Substitutions in a minibinder against the Glomeraceae protein 3389_t:CDS:1

The binder covers a long, mostly helical surface on which leucines, isoleucines and methionines lie among polar and charged side chains, many of them acidic. This surface belongs to 3389_t:CDS:1, a protein from Glomeraceae, and the sequence shown may be just one domain of it.

Target sequence: MAFLIESSTNEFSLNMGKPQGIYIVENHFFSTSLVPSKMRQKLYYLQSNLNACVFNENVMTILEGEVERMFASLDELERVMHKLDGQMAEVDEINCGDEMIDDELKTIYQNVVRLIKEMEENMDLLEKLIHNCAE

The starting design is an 84-residue minibinder that meets the target with two helices.

Starting sequence: EEEEEEEEEEETKQYKKEMKEVEEEEEEEEEEEEEEEEEADTEKSRQKVLIKRLSRRLKINEKILSIAKRYLNVIQKRIDRKLQ

A model of the two together, with the target as the first chain:
């Protein structure tokens, strides 16, 4: 579930307009730095809990590697979100009226939203692995 | 002009095709993972299945990010042409 996304969107919508084109076809592209930041905070929490677990050395090495991949993916997600937001703002500024570009940006946005949800589910899976270890 | 629009339509079709292929791969892997999870009968076998599932899902995430990054570059070129 993307409750992190909803919480971030509501909070920013109440405070200010979107300074960096928190600008979405479906009104929910959120702050491009807040969503990855909250996901990163959760991943740090999970990493800390993983380090407290007692796994055999091979399993721990694998899981530590997966956590590093998750951090790298969050970095890439943030870069993609910033680039998408910048392109959406640029298209609005030039007011080109090109429906094809607008539709394609909307499509990429929808895929990014799904990706965020999937990344949150992967963190839940990691959390499940950690809890099973802790017994 | 007209050739440019045709090229852009092909690029859009390619992006949608790549995403559809990733989504199909994701669906196939989820079905396979459900079967593996049902067959796991020990705590160690369940742990192995969950770790494998996590690794596969991270690979899918990485593919989606890679596709999005490439396609945003394609769109940037179209935006740059409009500015000219």
């Amino acid at each position: 579930m993307a409750f992190l996304i909803e919480s971030s969107t509501n909070e920013f919508s109440l405070n200010m307009g979107k300074p960096q084109g928190i600008y979405i076809v479906e009104n929910h592209f959120f702050s491009t730095s807040l969503v990855p930041s909250k996901m990163r905070q959760k991943l740090y929490y999970l990493q800390s809990n993983l380090n407290a677990c007692v796994f055999n050395e091979n399993v721990m090495t694998i899981l530590e590697g997966e956590v590093e991949r998750m951090f790298a993916s969050l970095d890439e997600l943030e870069r993609v979100m910033h680039k998408l937001d910048g392109q959406m703002a640029e298209v609005d500024e030039i007011n080109c009226g090109d429906e094809m570009i607008d539709d394609e940006l909307k499509t990429i946005y929808q895929n990014v939203v799904r990706l965020i949800k999937e990344m949150e589910e992967n963190m839940d899976l990691l959390e499940k692995l950690i809890h099973n270890c802790a017994e | 002009e007209e050739e440019e629009e045709e090229e852009e339509e092909e690029e859009t079709k390619q992006y949608k095709k790549e995403m559809k292929e990733v989504e199909e791969e994701e669906e196939e892997e989820e079905e396979e993972e459900e079967e593996e999870e049902e067959e796991a009968d020990t705590e160690k076998s369940r742990q192995k299945v969950l770790i494998k599932r996590l690794s596969r899902r991270l690979k899918i995430n990485e593919k989606i990010l890679s596709i999005a990054k490439r396609y945003l570059n394609v769109i940037q070129k179209r935006i740059d042409r409009k500015l000219q």

All structures and binding effects here are computed, and only experiments could confirm them. Each trial makes substitutions in the baseline, meaning the best binder so far, and is compared with it.

1. What does L50M, in helix 2, do? Prediction: Computed binding is essentially unchanged. Binder L50 rests against target L125, K128 and L129, and methionine keeps the contacts with K128 and L129. The side chains are both hydrophobic and similar in size, which probably lets either serve. The starting design remains the baseline.

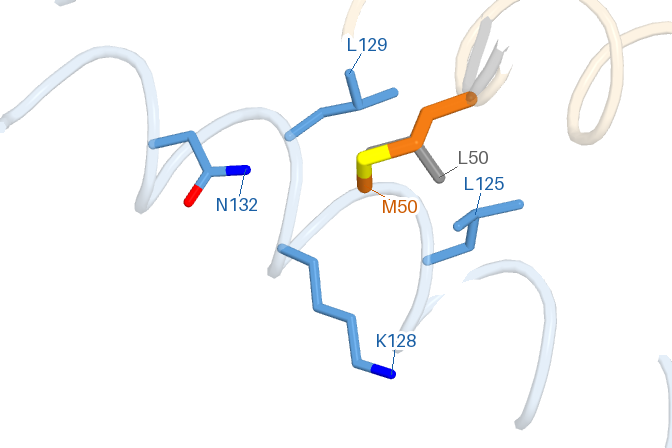
L50M beside target L125, K128, L129 and N132, with the old side chain gray, the new one orange and target residues blue. Only one of the repeated predictions is pictured each time, with dashes for its possible hydrogen bonds; only those that persist from model to model count as bonds in the text.

2. How does R57Q + L58F + L83R, all in helix 2, fare? Prediction: It is inferior by the score and is dropped. Glutamine at 57 gives up a salt bridge to target E121 and a hydrogen bond to target N122. Binder L58 touches target E66, R69, M70 and N122, whereas the bulkier phenylalanine keeps only M70. Binder R83 stays on target I94 and adds a salt bridge to target E90. The losses may outweigh that addition, but the substitutions are not tested separately.

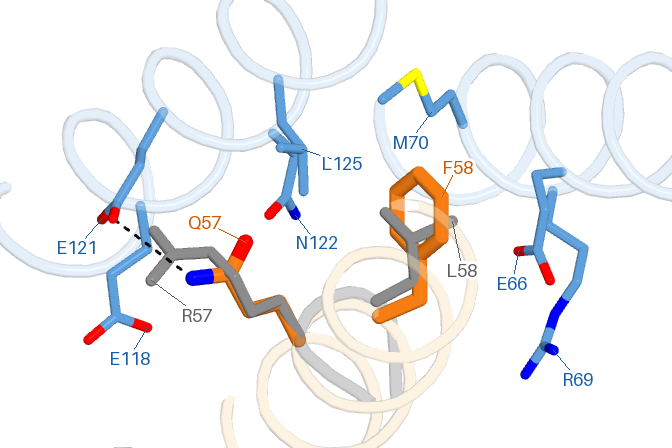
L58F and R57Q among target E66, R69, M70, E121 and N122.

3. Does E62T, in helix 2, make a difference? Prediction: Computed binding holds steady, and the baseline stays. Binder E62 forms a salt bridge with target R69, while the short, neutral threonine only grazes target S73. The bridge therefore seems dispensable, perhaps because water competes well for both charges.

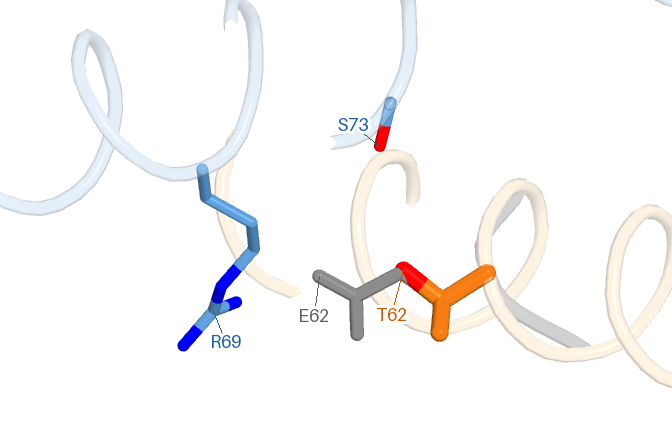
E62T with target R69 and S73.

4. What follows from E23A + L83N, one in each helix? Prediction: No appreciable gain or loss is expected, and neither is kept. Alanine at 23 removes only glancing contacts with target N111 and R114. Near the binder's end, asparagine lies against target I94 as leucine does, suggesting that this contact does not demand a hydrophobic residue.

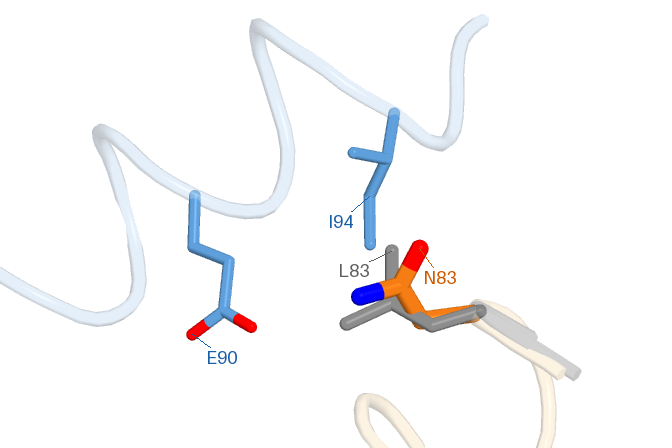
L83N next to target E90 and I94.

5. What happens when K59E reverses a charge in helix 2? Prediction: The design is about level by the score, so K59 stays. Lysine and glutamate both merely brush target R69. An acid might seem the better partner for arginine, but no salt bridge forms, which may be why the charge matters little.

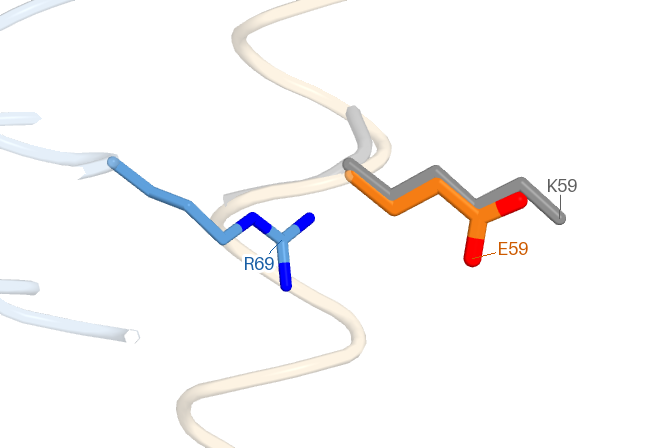
K59E near target R69.

6. How does E8W + R78M, in helices 1 and 2 respectively, compare? Prediction: Computed binding hardly moves, and the baseline stands. Binder E8 has no lasting contact, whereas tryptophan lies against target M100 and E104. Methionine at 78 loses arginine's salt bridge to target E104. That same glutamate gains a bridge from binder K16 and loses its hydrogen bond to binder T12. These changes may cancel, or each may be small.

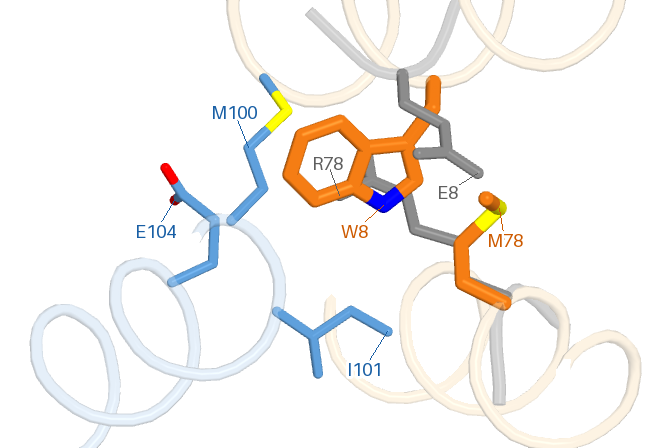
E8W and R78M with target M100, I101 and E104.

7. What is the effect of T12A, in helix 1? Prediction: Computed binding goes up, and A12 enters the baseline. Threonine both touches and hydrogen-bonds to target E104, while alanine keeps the touch alone. Binder I75 also loses contact with target Q87. These losses do not explain the gain. Alanine's stronger preference for a helix, or its smaller size, may be worth more than the hydrogen bond.

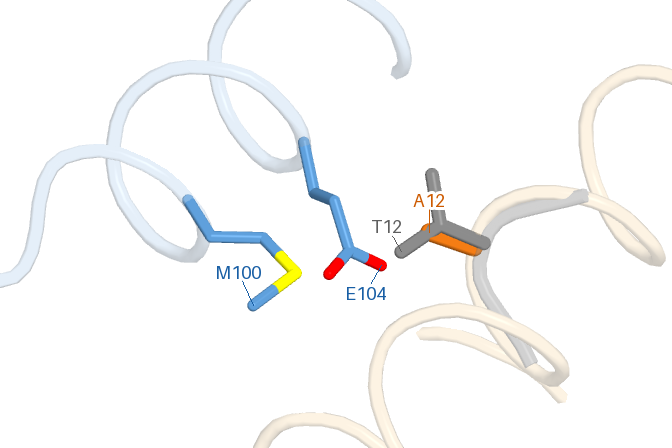
T12A beside target M100 and E104.

8. What comes of E9H + N61L + E62R, spanning both helices? Prediction: There is a large predicted loss, and the set is discarded. The binder adopts a different pose. Its position 9 leaves target M100, and position 61 moves from target L115 to M39, K42, L43 and M123. Arginine at 62 pairs with target D124 and E127, replacing glutamate's bridge to target R69. These new contacts belong to another arrangement and cannot be read as additions to the old interface. Which substitution causes the move is unresolved.

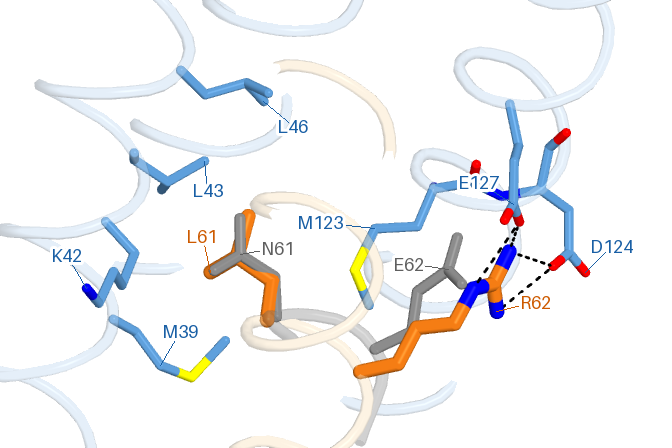
N61L and E62R with target M39, K42, L43, M123, D124 and E127, the old binder overlaid on the new pose.

9. How does the design respond to M19G + L50W + R57Y? Prediction: It is far inferior by the score, so the baseline holds. Glycine at 19 loses methionine's contact with target N111, and helix 1 also parts from target M100, E104 and I108 as the pose shifts. Binder W50 leaves target K128 and reaches C53, V54, I130 and C133, while binder Y57 extends from target N122 onto nearby leucines. Glycine may weaken helix 1 and the large rings may displace helix 2, though neither effect is isolated.

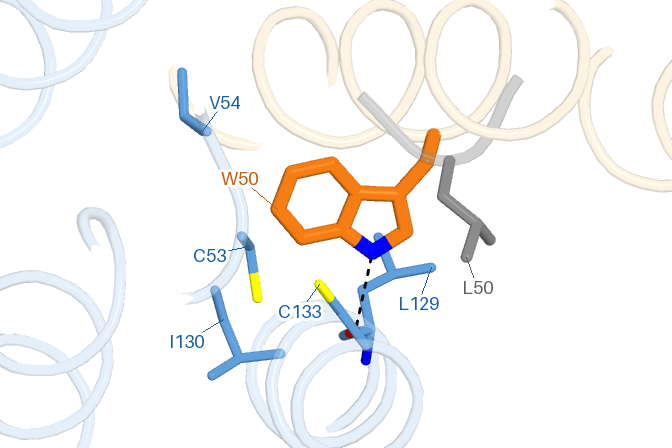
L50W with target C53, V54, L129, I130 and C133, the old binder overlaid on the new pose.

10. What does L50M do with A12 in place? Prediction: Once more, predicted binding is about unchanged, and L50 stays. Methionine adds target L125 to leucine's contacts with target K128 and L129, and binder S55 gains a hydrogen bond to target R69. Extra contacts need not produce a better design.

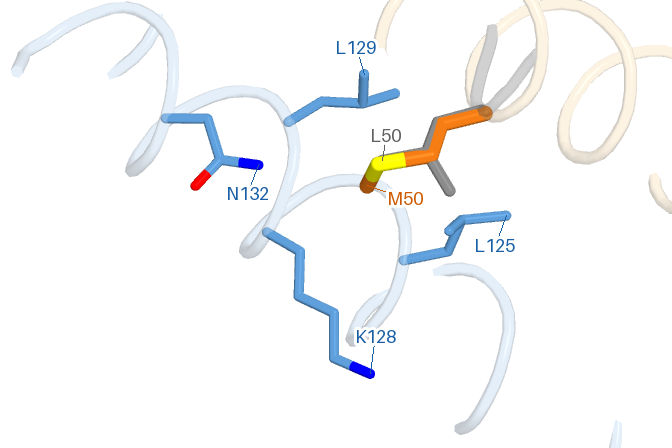
L50M against target L125, K128, L129 and N132.

11. Where does E23R + K82R, placing an arginine in each helix, lead? Prediction: The pair is expected to help, and both join the baseline. Binder E23 bridges to target R114 in the previous baseline. Arginine instead pairs with target E118 and lies along R114 despite their like charges. At binder position 82, arginine retains the bridge to target D98 and contact with I101, but loses target C96. The new pairing with E118 is a plausible cause, though either substitution could contribute.

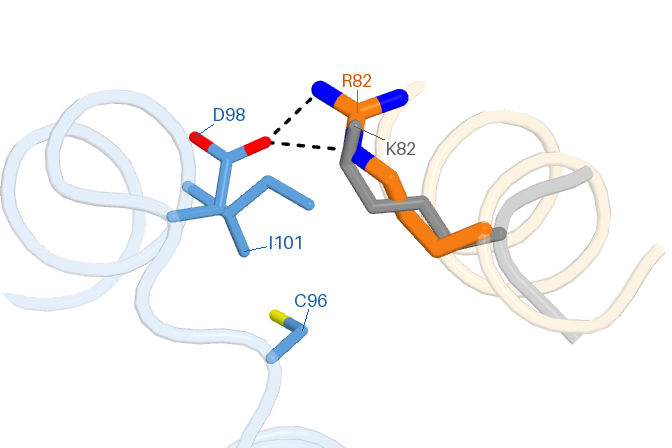
K82R with target C96, D98 and I101.

12. What results from Y15K + R23E + E62K? Prediction: Computed binding goes down, and none is retained. In helix 1, binder Y15 rests on target T107 and I108 and hydrogen-bonds to target N111, whereas lysine only skims the area. Binder positions 23 and 62 lose their bridges to target E118 and R69, respectively. Trial 3 suggests that the latter bridge is expendable, which casts suspicion on 15 and 23 without clearing lysine at 62.

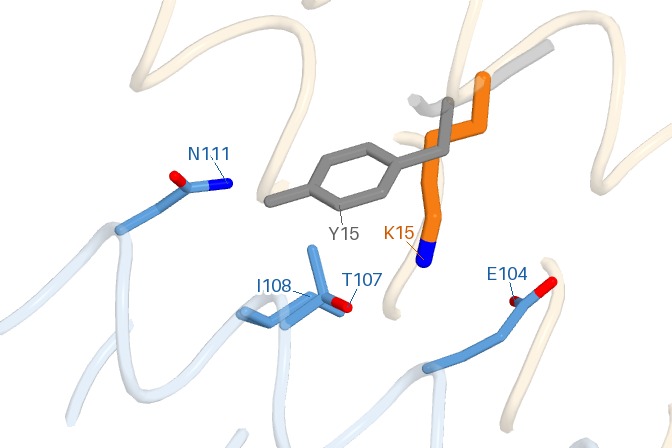
Y15K near target E104, T107, I108 and N111.

13. How does I75S, in helix 2, compare with the baseline? Prediction: It is expected to hurt, so I75 is kept. Isoleucine sits against target L105, while serine hydrogen-bonds to target Q87 instead. Several other contacts rearrange, including the loss of binder A12's contact with target E104. A small polar group probably cannot repay the lost hydrophobic packing, even with a new hydrogen bond.

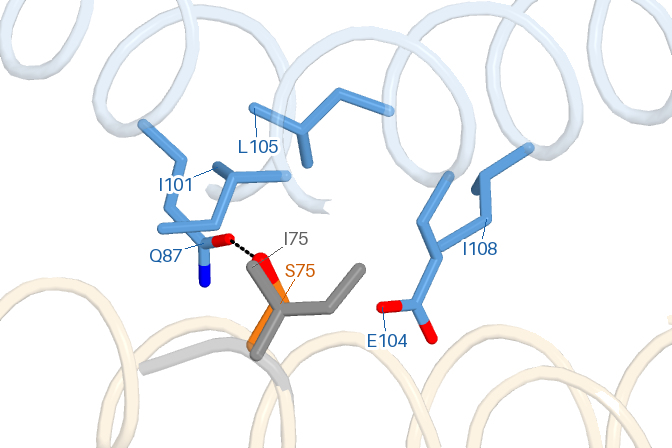
I75S among target Q87, I101, E104, L105 and I108.

14. What does R23E + L50M + Y71Q bring? Prediction: Modelled binding is reduced, and the baseline stays. Binder position 23 trades its bridge to target E118 for one to R114, and binder M50 adds target L125. In helix 2, Q71 meets target I108 more fully than tyrosine does, but binder Y15 loses its hold on target I108 and N111. Since L50M alone is neutral, the other substitutions are likelier causes. As in trial 12, the contributions of binder Y15 and R23 cannot be separated.

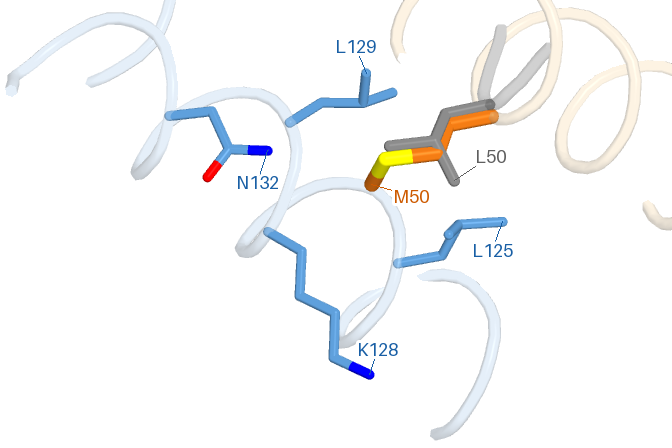
L50M alongside target L125, K128, L129 and N132.

15. Does L58R, in helix 2, change matters? Prediction: It roughly ties with the baseline by the score and is not adopted. Arginine gives up leucine's contacts with target M70 and N122 and forms a salt bridge with target E66, close to the positive target R69. Binder L54 picks up target M70, while binder R57 loses its bonds to target E121 and N122. The exchange appears about even.

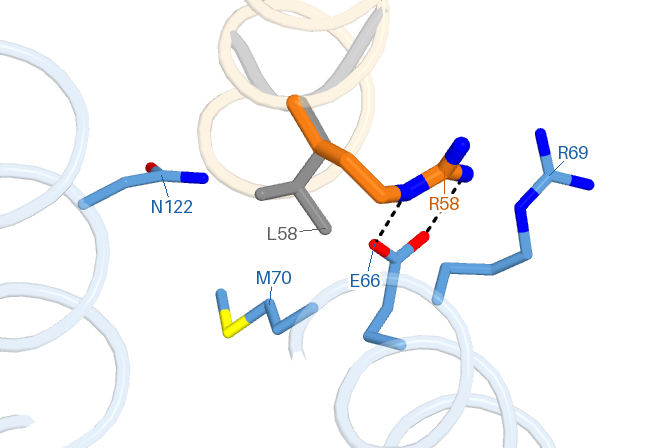
L58R with target E66, R69, M70 and N122.

16. What is the outcome of E26D + L50M + L58R? Prediction: This design is superior by the score and becomes the baseline. In helix 1, D26 remains near the like-charged target E118, though its shorter side chain might ease repulsion. Binder M50 adds target L125, and binder R58 again bridges to target E66 as binder R57 loses its polar bonds. L50M and L58R are each neutral alone and E26D is never tried alone, so the predicted gain may come from aspartate or from the combination.

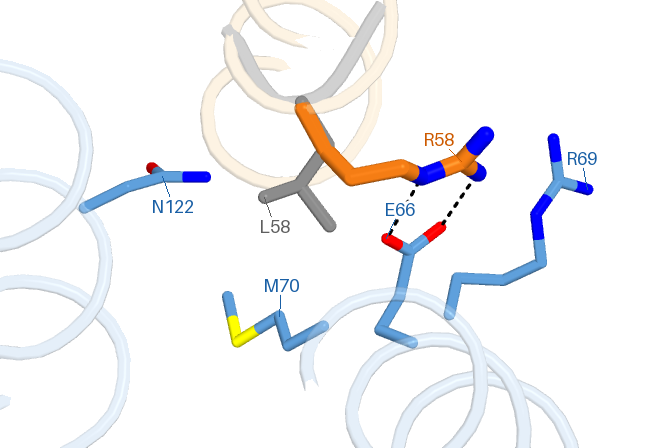
L58R beside target E66, R69, M70 and N122.

17. How does E9A + R57V + Y71W fare? Prediction: Computed binding falls sharply, and the set is dropped. Alanine at 9 loses target M100. Binder V57 adds target M70, L125 and L126, and binder W71 presses against target I108, N111 and V112, where tyrosine only grazes I108. The pose shifts, however, and binder Y15 and M19 lose their contacts in that same patch. Tryptophan may crowd out helix 1, but the other substitutions could share the blame.

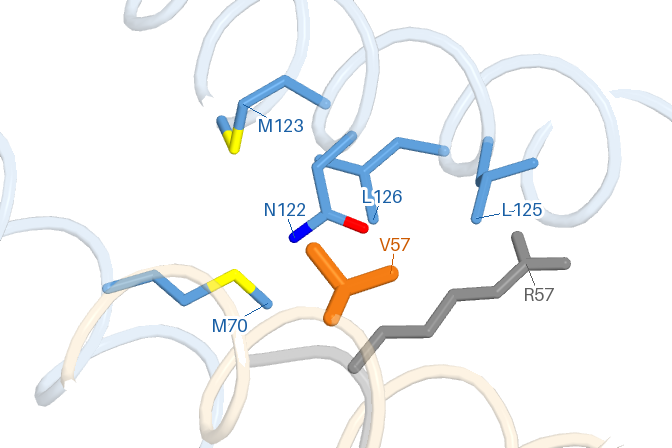
R57V with target M70, N122, M123, L125 and L126, the old binder overlaid on the new pose.

18. What happens with E8F + I64K, one in each helix? Prediction: Expected binding is much the same, so neither is carried forward. Phenylalanine at 8 keeps target M100 and adds E104. Lysine at 64 stays against target L115 and bridges to target E118. Meanwhile, binder R23 and R78 lose their bridges to target E118 and E104, so the new contacts may simply replace old ones.

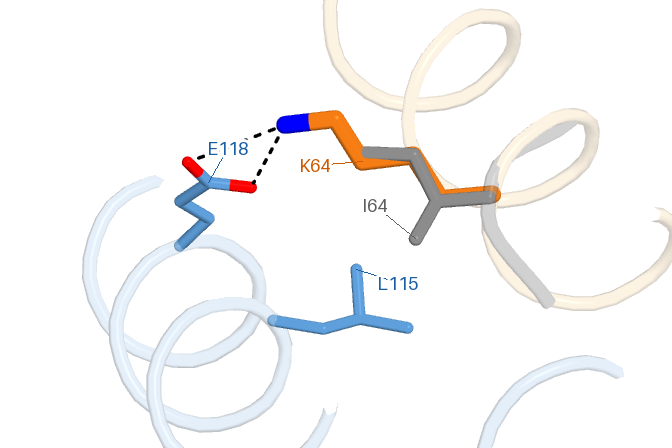
I64K with target L115 and E118.

The best design is that of trial 16, which carries T12A + E23R + E26D + L50M + L58R + K82R. It is far superior to the start by the score, and its interface is predicted with confidence.

Final sequence: EEEEEEEEEEEAKQYKKEMKEVREEDEEEEEEEEEEEEEADTEKSRQKVMIKRLSRRRKINEKILSIAKRYLNVIQKRIDRRLQ

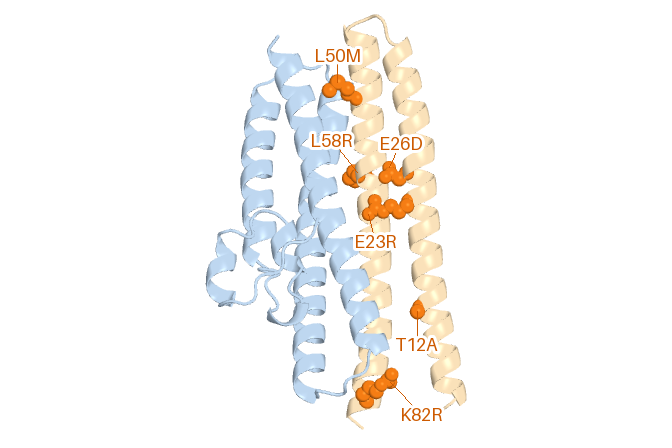
The final complex, with the target pale blue, the binder pale orange and side chains that differ from the start as orange spheres.

The predictions favor a row of hydrophobic side chains along binder helix 2: L54 against target M70, L125 and L126, L65 against target L77, V80 and L115, L72 against target L84 and I108, I75 against target L105, and I79 against target V91. Of these, only I75 is tested directly. Leucine and methionine both suit position 50. On helix 1, the favored design has a small alanine at 12, with Y15 and M19 covering the patch around target I108 and N111.

Around this core, the predictions favor binder arginines at 23, 58 and 82, facing target E118, E66 and D98, along with aspartate at 26, although these bring predicted gains only in combinations. The binder tolerates glutamate at 59, threonine at 62 and asparagine at 83. The results argue against a small polar residue at 75, against changes that dislodge Y15, and most strongly against combinations that move the pose, including those with bulky aromatics at 50 and 57 or tryptophan at 71.